Engineer: How does an antibody grip helices where charged side chains sit beside greasy ones? The target is a Pseudomonas DUF3077 domain-containing protein: MPQQKTYSPAFDTWVSDFLGVHFRDEGCYDKAVLAAEMLQHSRAVSSSELIEMVRRANAMLALLPGYDHEG

The starting Fv, numbered sequentially along each chain, is: VH: EVQLVQSGAEVKKPGASVKVSCKASGYTLIVPFMHWVRQAPGQGLEWIGGIAPQAGIAKYRQKFQGRVTMTADTSTSTVYMELSSLRSEDTAVYYCARLTALNPPSVDSYVLDVWGQGTLVTVSS VL: DVQVTQSPSSLSASVGDRVTITCRSSQSLLNKNGNNSLSWYLHKPGKAPQLLIYEVSNRFSGVPDRFSGSGSGTDFTLTISSLQPEDFATYYCMQTKYRPPTFGQGTKVEIK

Predicted starting complex, target first:
């Protein structure tokens, strides 16, 4: 039952804008966590929501594939 | 204002290791991914990898895999890059760098707009 | 890796000259939203690199109007409209569309 949470509109927008198919590299991670911090600072998301946003961004970073041997 | 301050220059012999520190001052709530870039004499800039300090997640270019280790001390907002089995071609200035929140680029790209002062590592016999 | 190649590798110029540097990417840097993931940096010996221009044409905060950028896809240009004494440096483009991020080999702008 606790798996179904209602998040603020700004949280849902952040997920759409920064995670998923848009998450291609370490720069995407940087932008996602910096944007999440700005949203919490402006009170558009709660402190508990910020913790969850960072957790999700970290999970996305962990899943990024390795680098090629091009050089 | 966020500033990145690096440890001082190092002189090493081939086969040794070097550990360079990068301390973020001017604090934010979250220290994002700290990027590392180097420049060998007469060469361009080369991205090495980086670390997300609070997650302890590091990503390395494959050319450095096995020789580089990045760690973080979140209590001091400091990251470390250690490069082992040094060779003469590892002689370079090593920079830490990060993206700031003040003027972020769009979602589709990023820039490194805050850089440490650089750490010269010289590898010679 | 995506190669980014600058031209020329070096140039000599006088204060007041118009300087043009080109950057060519081995792959298109154009994103679906119409932006291109290409930035320009200035680098002086003994100093850290400094961001000049992001997403092709946007000047970073504090960058003088004499710096401008243009291009799309694979071909990009940095222009300095009237070179100043502080502009003698090495300039790098960087692409961030493909992993890993890669820099051009640099263009050294020297005093004539």
């Amino acid at each position: 039952m606790p798996q179904q949470k209602t998040y603020s509109p700004a949280f849902d927008t952040w997920v759409s804008d920064f995670l998923g198919v848009h998450f291609r590299d370490e720069g995407c991670y940087d932008k996602a966590v910096l944007a999440a911090e700005m949203l919490q600072h402006s009170r558009a998301v709660s402190s508990s929501e910020l913790i969850e946003m960072v957790r999700r961004a970290n999970a996305m970073l962990a899943l990024l594939p390795g680098y090629d041997h091009e050089g | 204002e966020v500033q990145l301050v690096q440890s001082g220059a190092e002189v090493k012999k081939p086969g040794a290791s070097v550990k360079v520190s990068c301390k973020a001052s001017g604090y934010t709530l979250i220290v994002p991914f700290m990027h590392w870039v180097r420049q060998a004499p007469g060469q361009g800039l080369e991205w090495i990898g980086g670390i997300a300090p609070q997650a302890g997640i590091a990503k390395y270019r494959q050319k450095f895999q096995g020789r580089v280790t990045m760690t973080a001390d979140t209590s001091t907002s400091t990251v470390y890059m250690e490069l082992s089995s040094l060779r003469s071609e590892d002689t370079a200035v090593y920079y830490c760098a990060r993206l700031t929140a003040l003027n972020p680029p769009s979602v589709d790209s990023y820039v490194l707009d805050v850089w440490g002062q650089g750490t010269l590592v010289t590898v010679s016999s | 890796d995506v190669q980014v190649t600058q031209s020329p590798s070096s140039l000599s110029a006088s204060v007041g000259d118009r300087v043009t540097i080109t950057c060519r990417s081995s792959q298109s840097l154009l994103n679906k939203n119409g932006n291109n993931s290409l930035s320009w940096y200035l680098h002086k010996p003994g100093k850290a690199p400094q961001l000049l221009i992001y997403e092709v044409s946007n000047r970073f905060s504090g960058v003088p109007d004499r710096f401008s950028g243009s291009g799309s896809g694979t071909d990009f240009t940095l222009t300095i409209s009237s070179l100043q004494p502080e502009d003698f440096a090495t300039y790098y483009c960087m692409q961030t569309k493909y992993r890993p991020p890669t820099f051009g080999q640099g263009t050294k702008v020297e005093i004539k």

Analyst: It must cover hydrophobic surface without stranding charges. Every structure and binding effect here is predicted rather than measured.

Engineer: Take heavy-chain I30→R/A101→S with light-chain R99→Y. The isoleucine touches target V33, E37, L50 and V54, the alanine grazes L34, and the arginine salt-bridges E26. Stronger or weaker?

Analyst: Predicted weaker. The new arginine pairs with target E37, but the hydrophobic contacts and E26 bridge go, and the pose shifts. Either loss could matter.

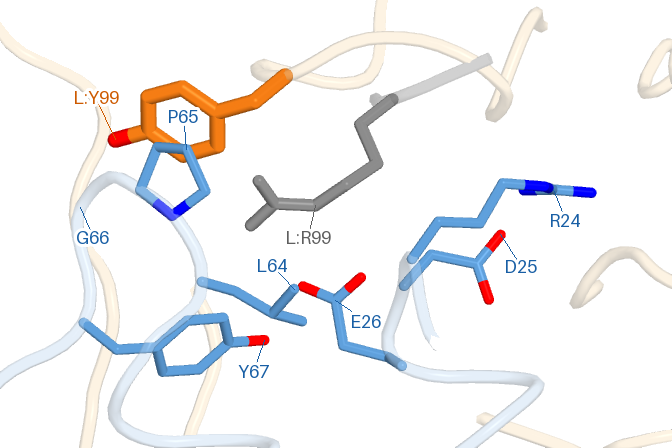
Light-chain R99→Y near target E26 and Y67, with the old side chain gray, the new orange and the target blue. Only one of the repeated predictions is pictured each time, with dashes for its possible hydrogen bonds; a bond that most other predictions lack is treated as absent in the text.

Engineer: Heavy-chain I30→V/L99→R/Y110→L trims that isoleucine. The leucine touches target D30, K31 and L34, the tyrosine D25 and G27. Keep or toss?

Analyst: Keep; modelled binding improves, making this the current lead. Valine retains hydrophobic contacts, arginine meets target L34 and leucine G27. Heavy-chain D108 gains a salt bridge to target K31, which may help.

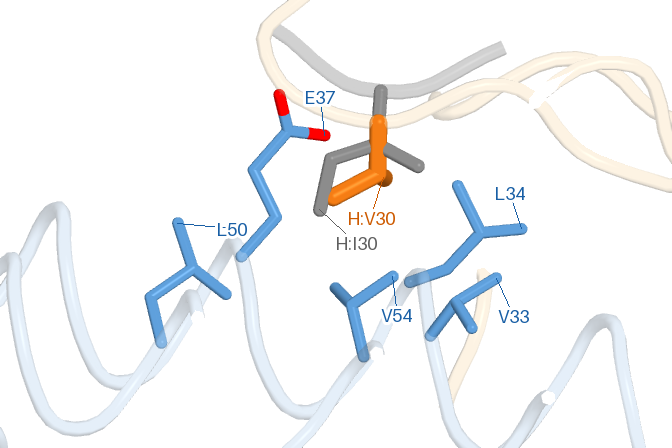
Heavy-chain I30→V near target V33, L34 and L50.

Engineer: What happens to computed affinity with heavy-chain V30→F/A52→P/R99→H? The old residues contact target V33, Y29 and L34, respectively.

Analyst: Predicted affinity falls sharply, with no reliable pose. Phenylalanine may crowd the helix, or proline distort its loop.

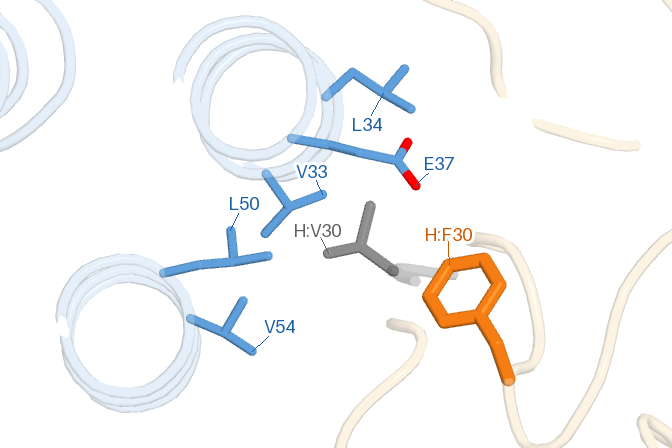
Heavy-chain V30→F overlaid on the lead's pose, near target V33 and L34.

Engineer: Does heavy-chain T28→G/M34→I with light-chain N35→K make modelled binding less effective? Only the threonine even grazes the target, at E37.

Analyst: No, more effective in the prediction; this becomes the current lead. The replacements add no contacts, so the benefit is probably indirect. Heavy-chain Q54 now hydrogen-bonds target Y29, and heavy-chain R99 lies against target D30.

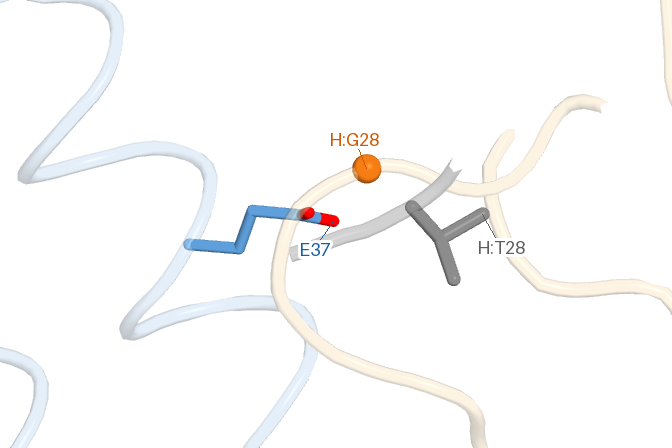
Heavy-chain T28→G near target E37.

Engineer: Does heavy-chain G28→A/R99→G with light-chain R99→Y sacrifice strength? The glycine skims target E37, while the arginines salt-bridge D30 and E26, respectively.

Analyst: Yes, predicted strength drops greatly, and placement becomes uncertain. Removing two partners for acidic side chains is a plausible cause.

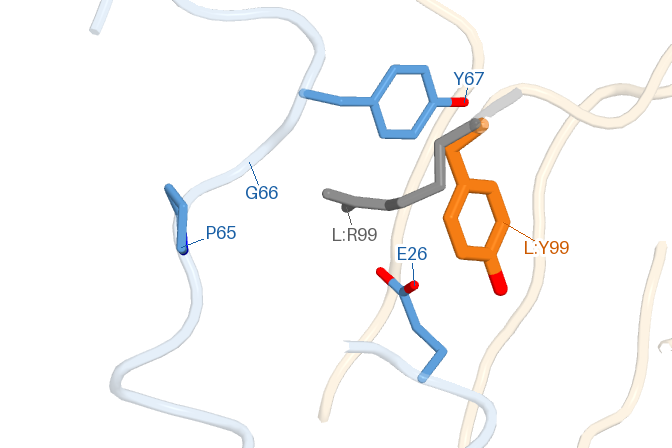
Light-chain R99→Y overlaid on the lead's pose, near target E26 and Y67.

Engineer: Would heavy-chain L29→F/R99→P/S106→D be worth keeping? The leucine contacts target E37 and L50, the arginine bridges D30, and the serine lacks a steady partner.

Analyst: No, computed binding declines steeply. Phenylalanine still meets target L50 and proline D30, but the bridge disappears and the pose shifts. Lost charge pairing may contribute.

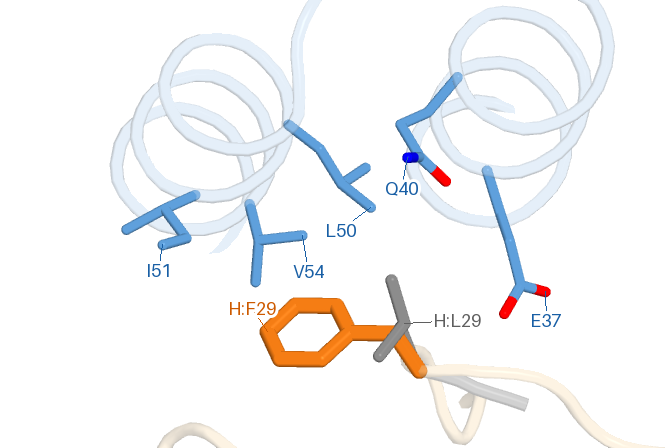
Heavy-chain L29→F near target E37 and L50.

Engineer: Heavy-chain V30→H/P32→I with light-chain P100→Y: stronger or weaker? The valine touches target V33 and E37, the heavy-chain proline D30 and L34, the light-chain proline Y67.

Analyst: Predicted far weaker, without a dependable pose. The prolines may shape their loops, and histidine may suit valine's greasy patch poorly.

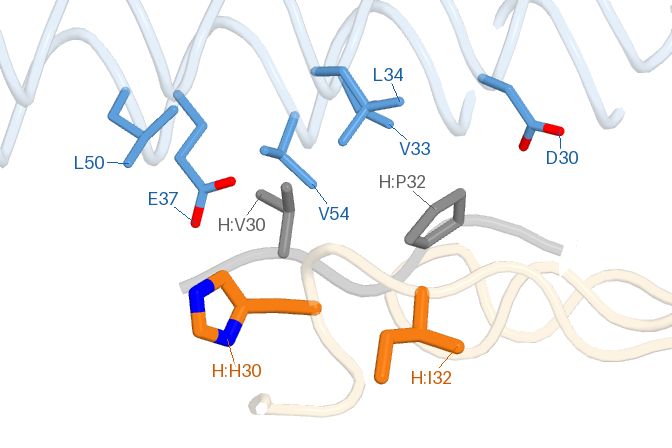
Heavy-chain V30→H/P32→I overlaid on the lead's pose, near target V33 and L34.

Engineer: Keep or toss heavy-chain F33→Y/Q54→G with light-chain P100→I? The ring nestles among target E26, Y29, D30 and L61, the glutamine bonds to Y29 and N58, and the proline touches Y67.

Analyst: Toss; modelled binding worsens. Tyrosine preserves the ring's contacts, but glycine loses both hydrogen bonds, isoleucine leaves target Y67, and the pose moves. Those losses may explain it.

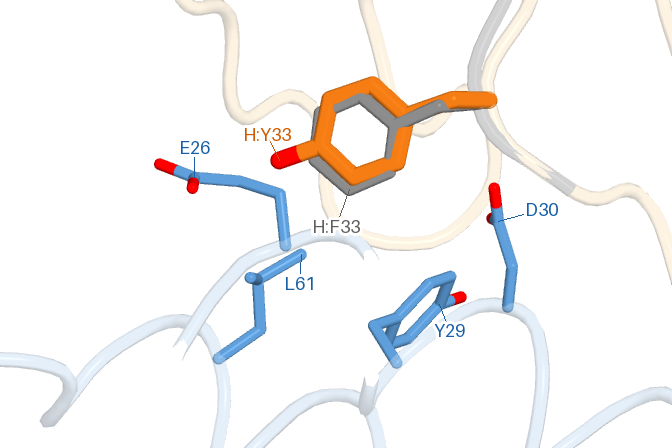
Heavy-chain F33→Y near target Y29 and L61.

Engineer: What does heavy-chain L29→S/P32→M/V107→D do to predicted affinity? The leucine contacts target E37 and L50, the proline D30 and L34, and the valine brushes K31.

Analyst: Expected affinity falls. Aspartate bridges target K31, but serine detaches, methionine misses L34, and heavy-chain V30 loses its hold. One new charge pair apparently cannot repay a loosened loop.

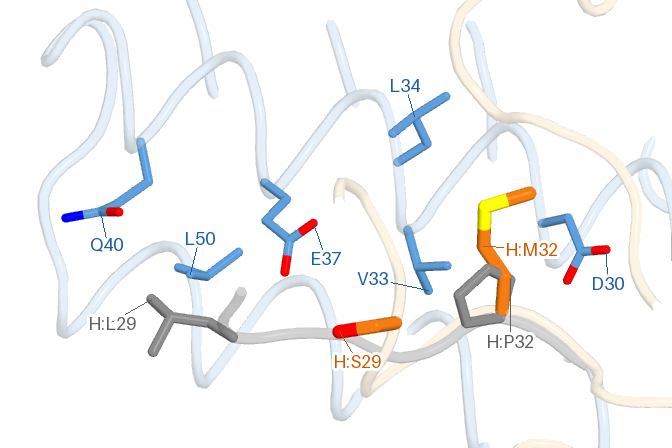
Heavy-chain L29→S/P32→M near target D30, L34 and E37.

Engineer: Is heavy-chain F33→V/I57→F with light-chain R99→W less effective? It replaces the ring beside target Y29, the isoleucine on L61 and A62, and the arginine bridging E26.

Analyst: Yes, much less by prediction, with no trustworthy pose. Losing both ring and charge could remove two anchors.

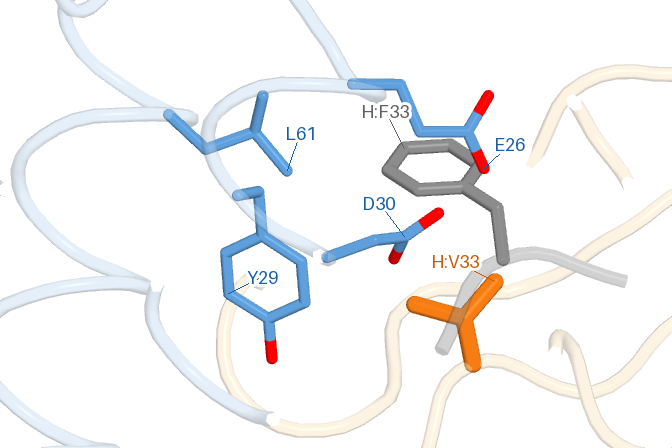
Heavy-chain F33→V near target E26, Y29 and L61.

Engineer: Does heavy-chain F33→V/A52→W/R99→W cost strength? Besides that ring, it changes the alanine against target Y29 and the arginine bridging D30.

Analyst: Yes, the computed loss is large, and placement is unresolved. Valine may leave a gap while the tryptophans crowd their neighbours.

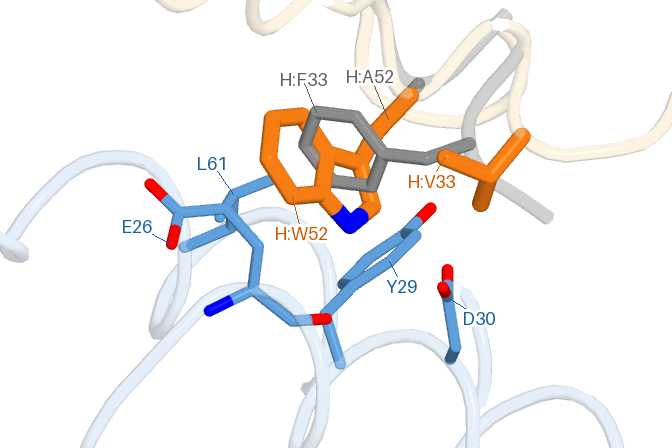
Heavy-chain F33→V/A52→W overlaid on the lead's pose, near target Y29 and D30.

Engineer: Is heavy-chain L29→S/Q54→M with light-chain P101→Y worth adopting? The leucine contacts target E37 and L50, the glutamine Y29 and N58, the proline nothing steadily.

Analyst: Yes, predicted binding improves, and this mutant becomes the current lead. Methionine covers target V33 and V54, tyrosine hydrogen-bonds E26, and the backbone bonds to E37 and N58 survive. Both new matches, greasy and polar, may contribute.

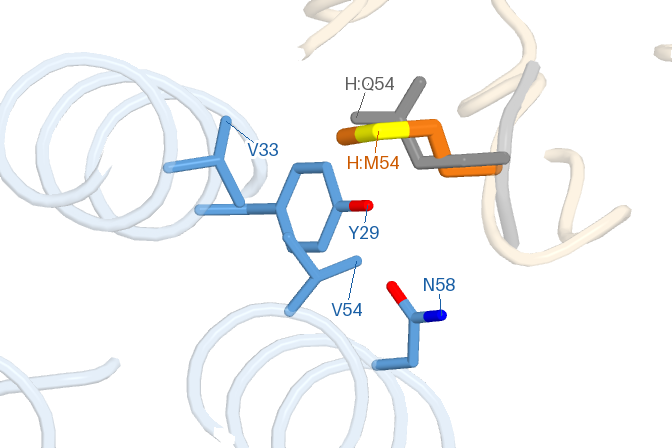
Heavy-chain Q54→M near target V33, V54 and N58.

Engineer: Stronger or weaker for heavy-chain V31→Q/I57→L with light-chain K32→S? Only the isoleucine has steady contacts, with target L61 and A62.

Analyst: Neither; predicted binding is about equal, so the current lead stays. Leucine keeps those contacts and adds target Y67 and H69 without evident benefit.

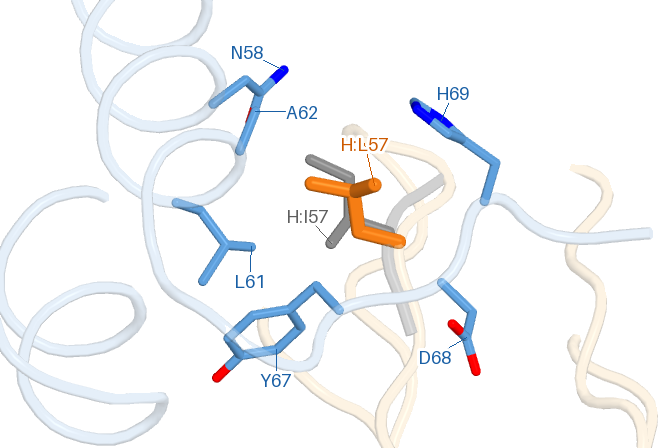
Heavy-chain I57→L near target L61, A62 and Y67.

Engineer: Heavy-chain M54→N/I57→L/V107→P: keep or toss? The methionine covers target V33 and V54, the isoleucine L61 and A62, and the valine skims K31.

Analyst: Toss; computed binding worsens. Asparagine keeps the backbone bond to target N58 but abandons both valines. Since leucine seems tolerated, that loss or the now detached proline is the likelier cause.

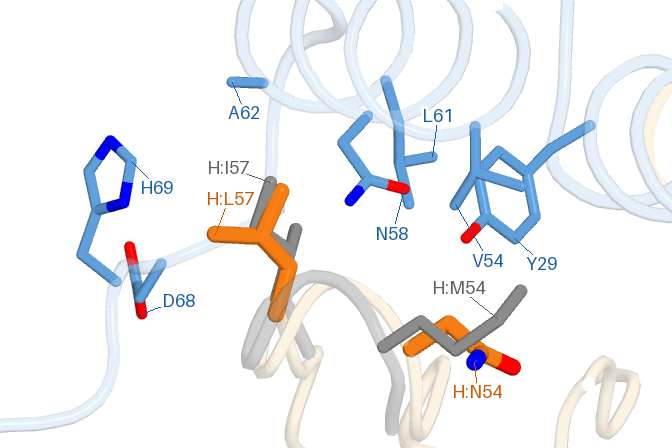
Heavy-chain M54→N/I57→L near target V54, N58 and L61.

Engineer: How does modelled affinity respond to heavy-chain F33→I/K59→E/V107→I? The ring adjoins target Y29 and L61, the lysine grazes E26, the valine K31.

Analyst: Predicted affinity plunges, leaving no credible pose. Beyond the missing ring, glutamate might repel target E26.

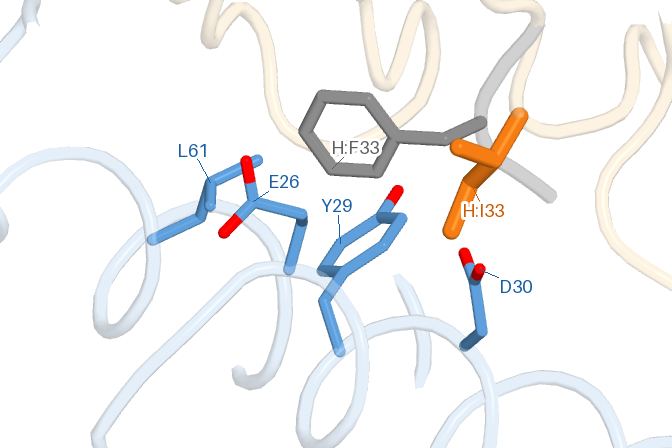
Heavy-chain F33→I overlaid on the lead's pose, near target Y29 and L61.

Engineer: Is heavy-chain M54→N/R99→P with light-chain Y101→R predicted to bind less effectively? The methionine covers target V33 and V54, the arginine now only brushes D30 and its neighbours, and the tyrosine bonds to E26.

Analyst: Yes, predicted binding is far weaker. Proline meets target D30 and L34, but asparagine disengages and the new arginine misses E26. Opposite charge apparently needs suitable geometry too.

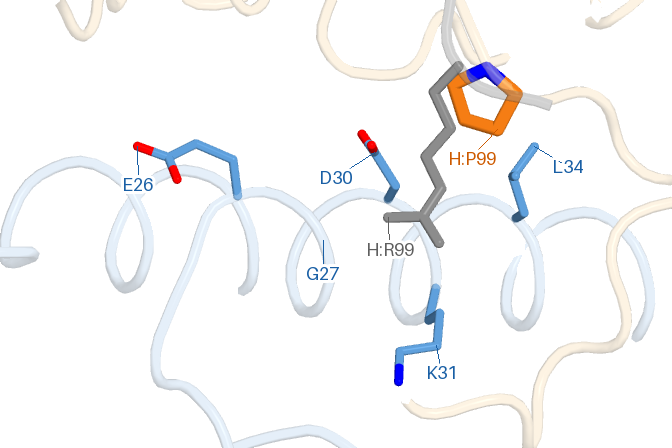
Heavy-chain R99→P near target D30 and L34.

Engineer: Is strength sacrificed by heavy-chain H35→Q/K59→W with light-chain P100→G? The histidine and lysine graze target E26; the proline now lacks steady contact.

Analyst: Yes, severely by prediction, with placement uncertain. Such faint contacts don't explain it.

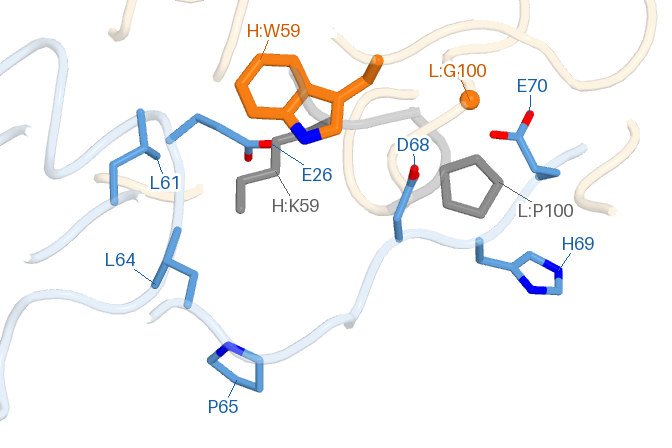
Heavy-chain K59→W and light-chain P100→G overlaid on the lead's pose, near target E26 and L64.

Engineer: Would heavy-chain F33→Y/K59→N with light-chain P100→Y merit keeping? It changes that same lysine and proline, plus the ring against target Y29 and L61.

Analyst: No, expected binding declines greatly, with no settled pose. Tyrosine preserves the ring's contacts in an earlier mutant, which casts suspicion on the other replacements without isolating either.

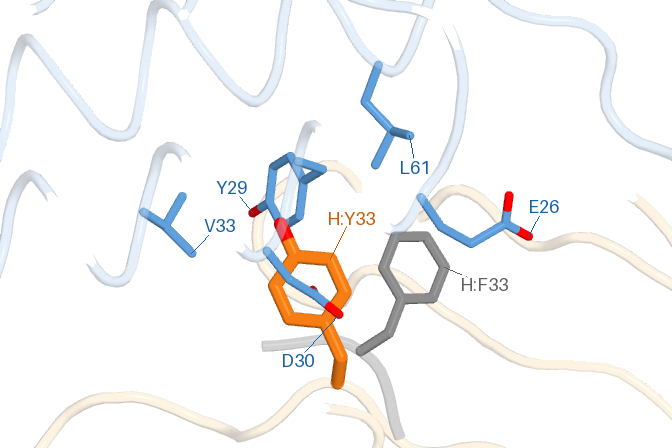
Heavy-chain F33→Y overlaid on the lead's pose, near target Y29 and D30.

Engineer: Which design is best overall?

Analyst: It carries heavy-chain T28→G/L29→S/I30→V/M34→I/Q54→M/L99→R/Y110→L and light-chain N35→K/P101→Y. With a confident pose and far better predicted binding than the start, it reads: VH: EVQLVQSGAEVKKPGASVKVSCKASGYGSVVPFIHWVRQAPGQGLEWIGGIAPMAGIAKYRQKFQGRVTMTADTSTSTVYMELSSLRSEDTAVYYCARRTALNPPSVDSLVLDVWGQGTLVTVSS VL: DVQVTQSPSSLSASVGDRVTITCRSSQSLLNKNGKNSLSWYLHKPGKAPQLLIYEVSNRFSGVPDRFSGSGSGTDFTLTISSLQPEDFATYYCMQTKYRPYTFGQGTKVEIK

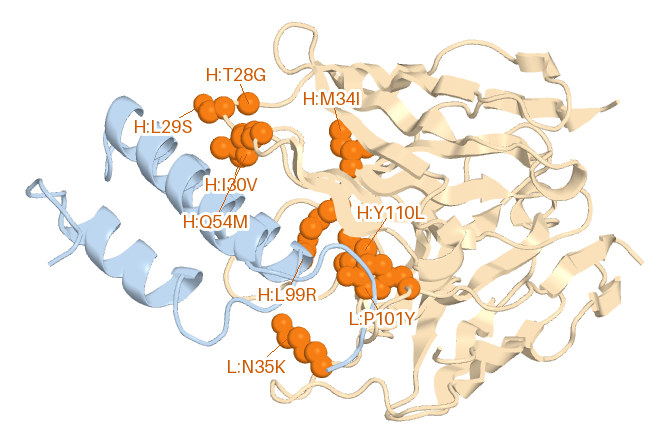
The final complex, with the target pale blue, the binder pale orange and changed side chains as orange spheres.

Engineer: What does this target want?

Analyst: The predictions favor hydrophobic cover from the heavy chain: aromatic F33 against target Y29 and L61, compact V30 and P32 along target L34, M54 across target V33 and V54, and isoleucine or leucine at position 57. Backbone hydrogen bonds secure target E37 and N58. Among the charges, light-chain R99 and Y101 engage target E26, while heavy-chain D108 pairs with target K31.

They disfavor mutants that lose the heavy-chain F33 ring or light-chain R99 charge, enlarge heavy-chain positions 30 or 52, or replace heavy-chain K59, heavy-chain R99 or light-chain P100. Because the replacements come in groups, each single-position preference remains an inference.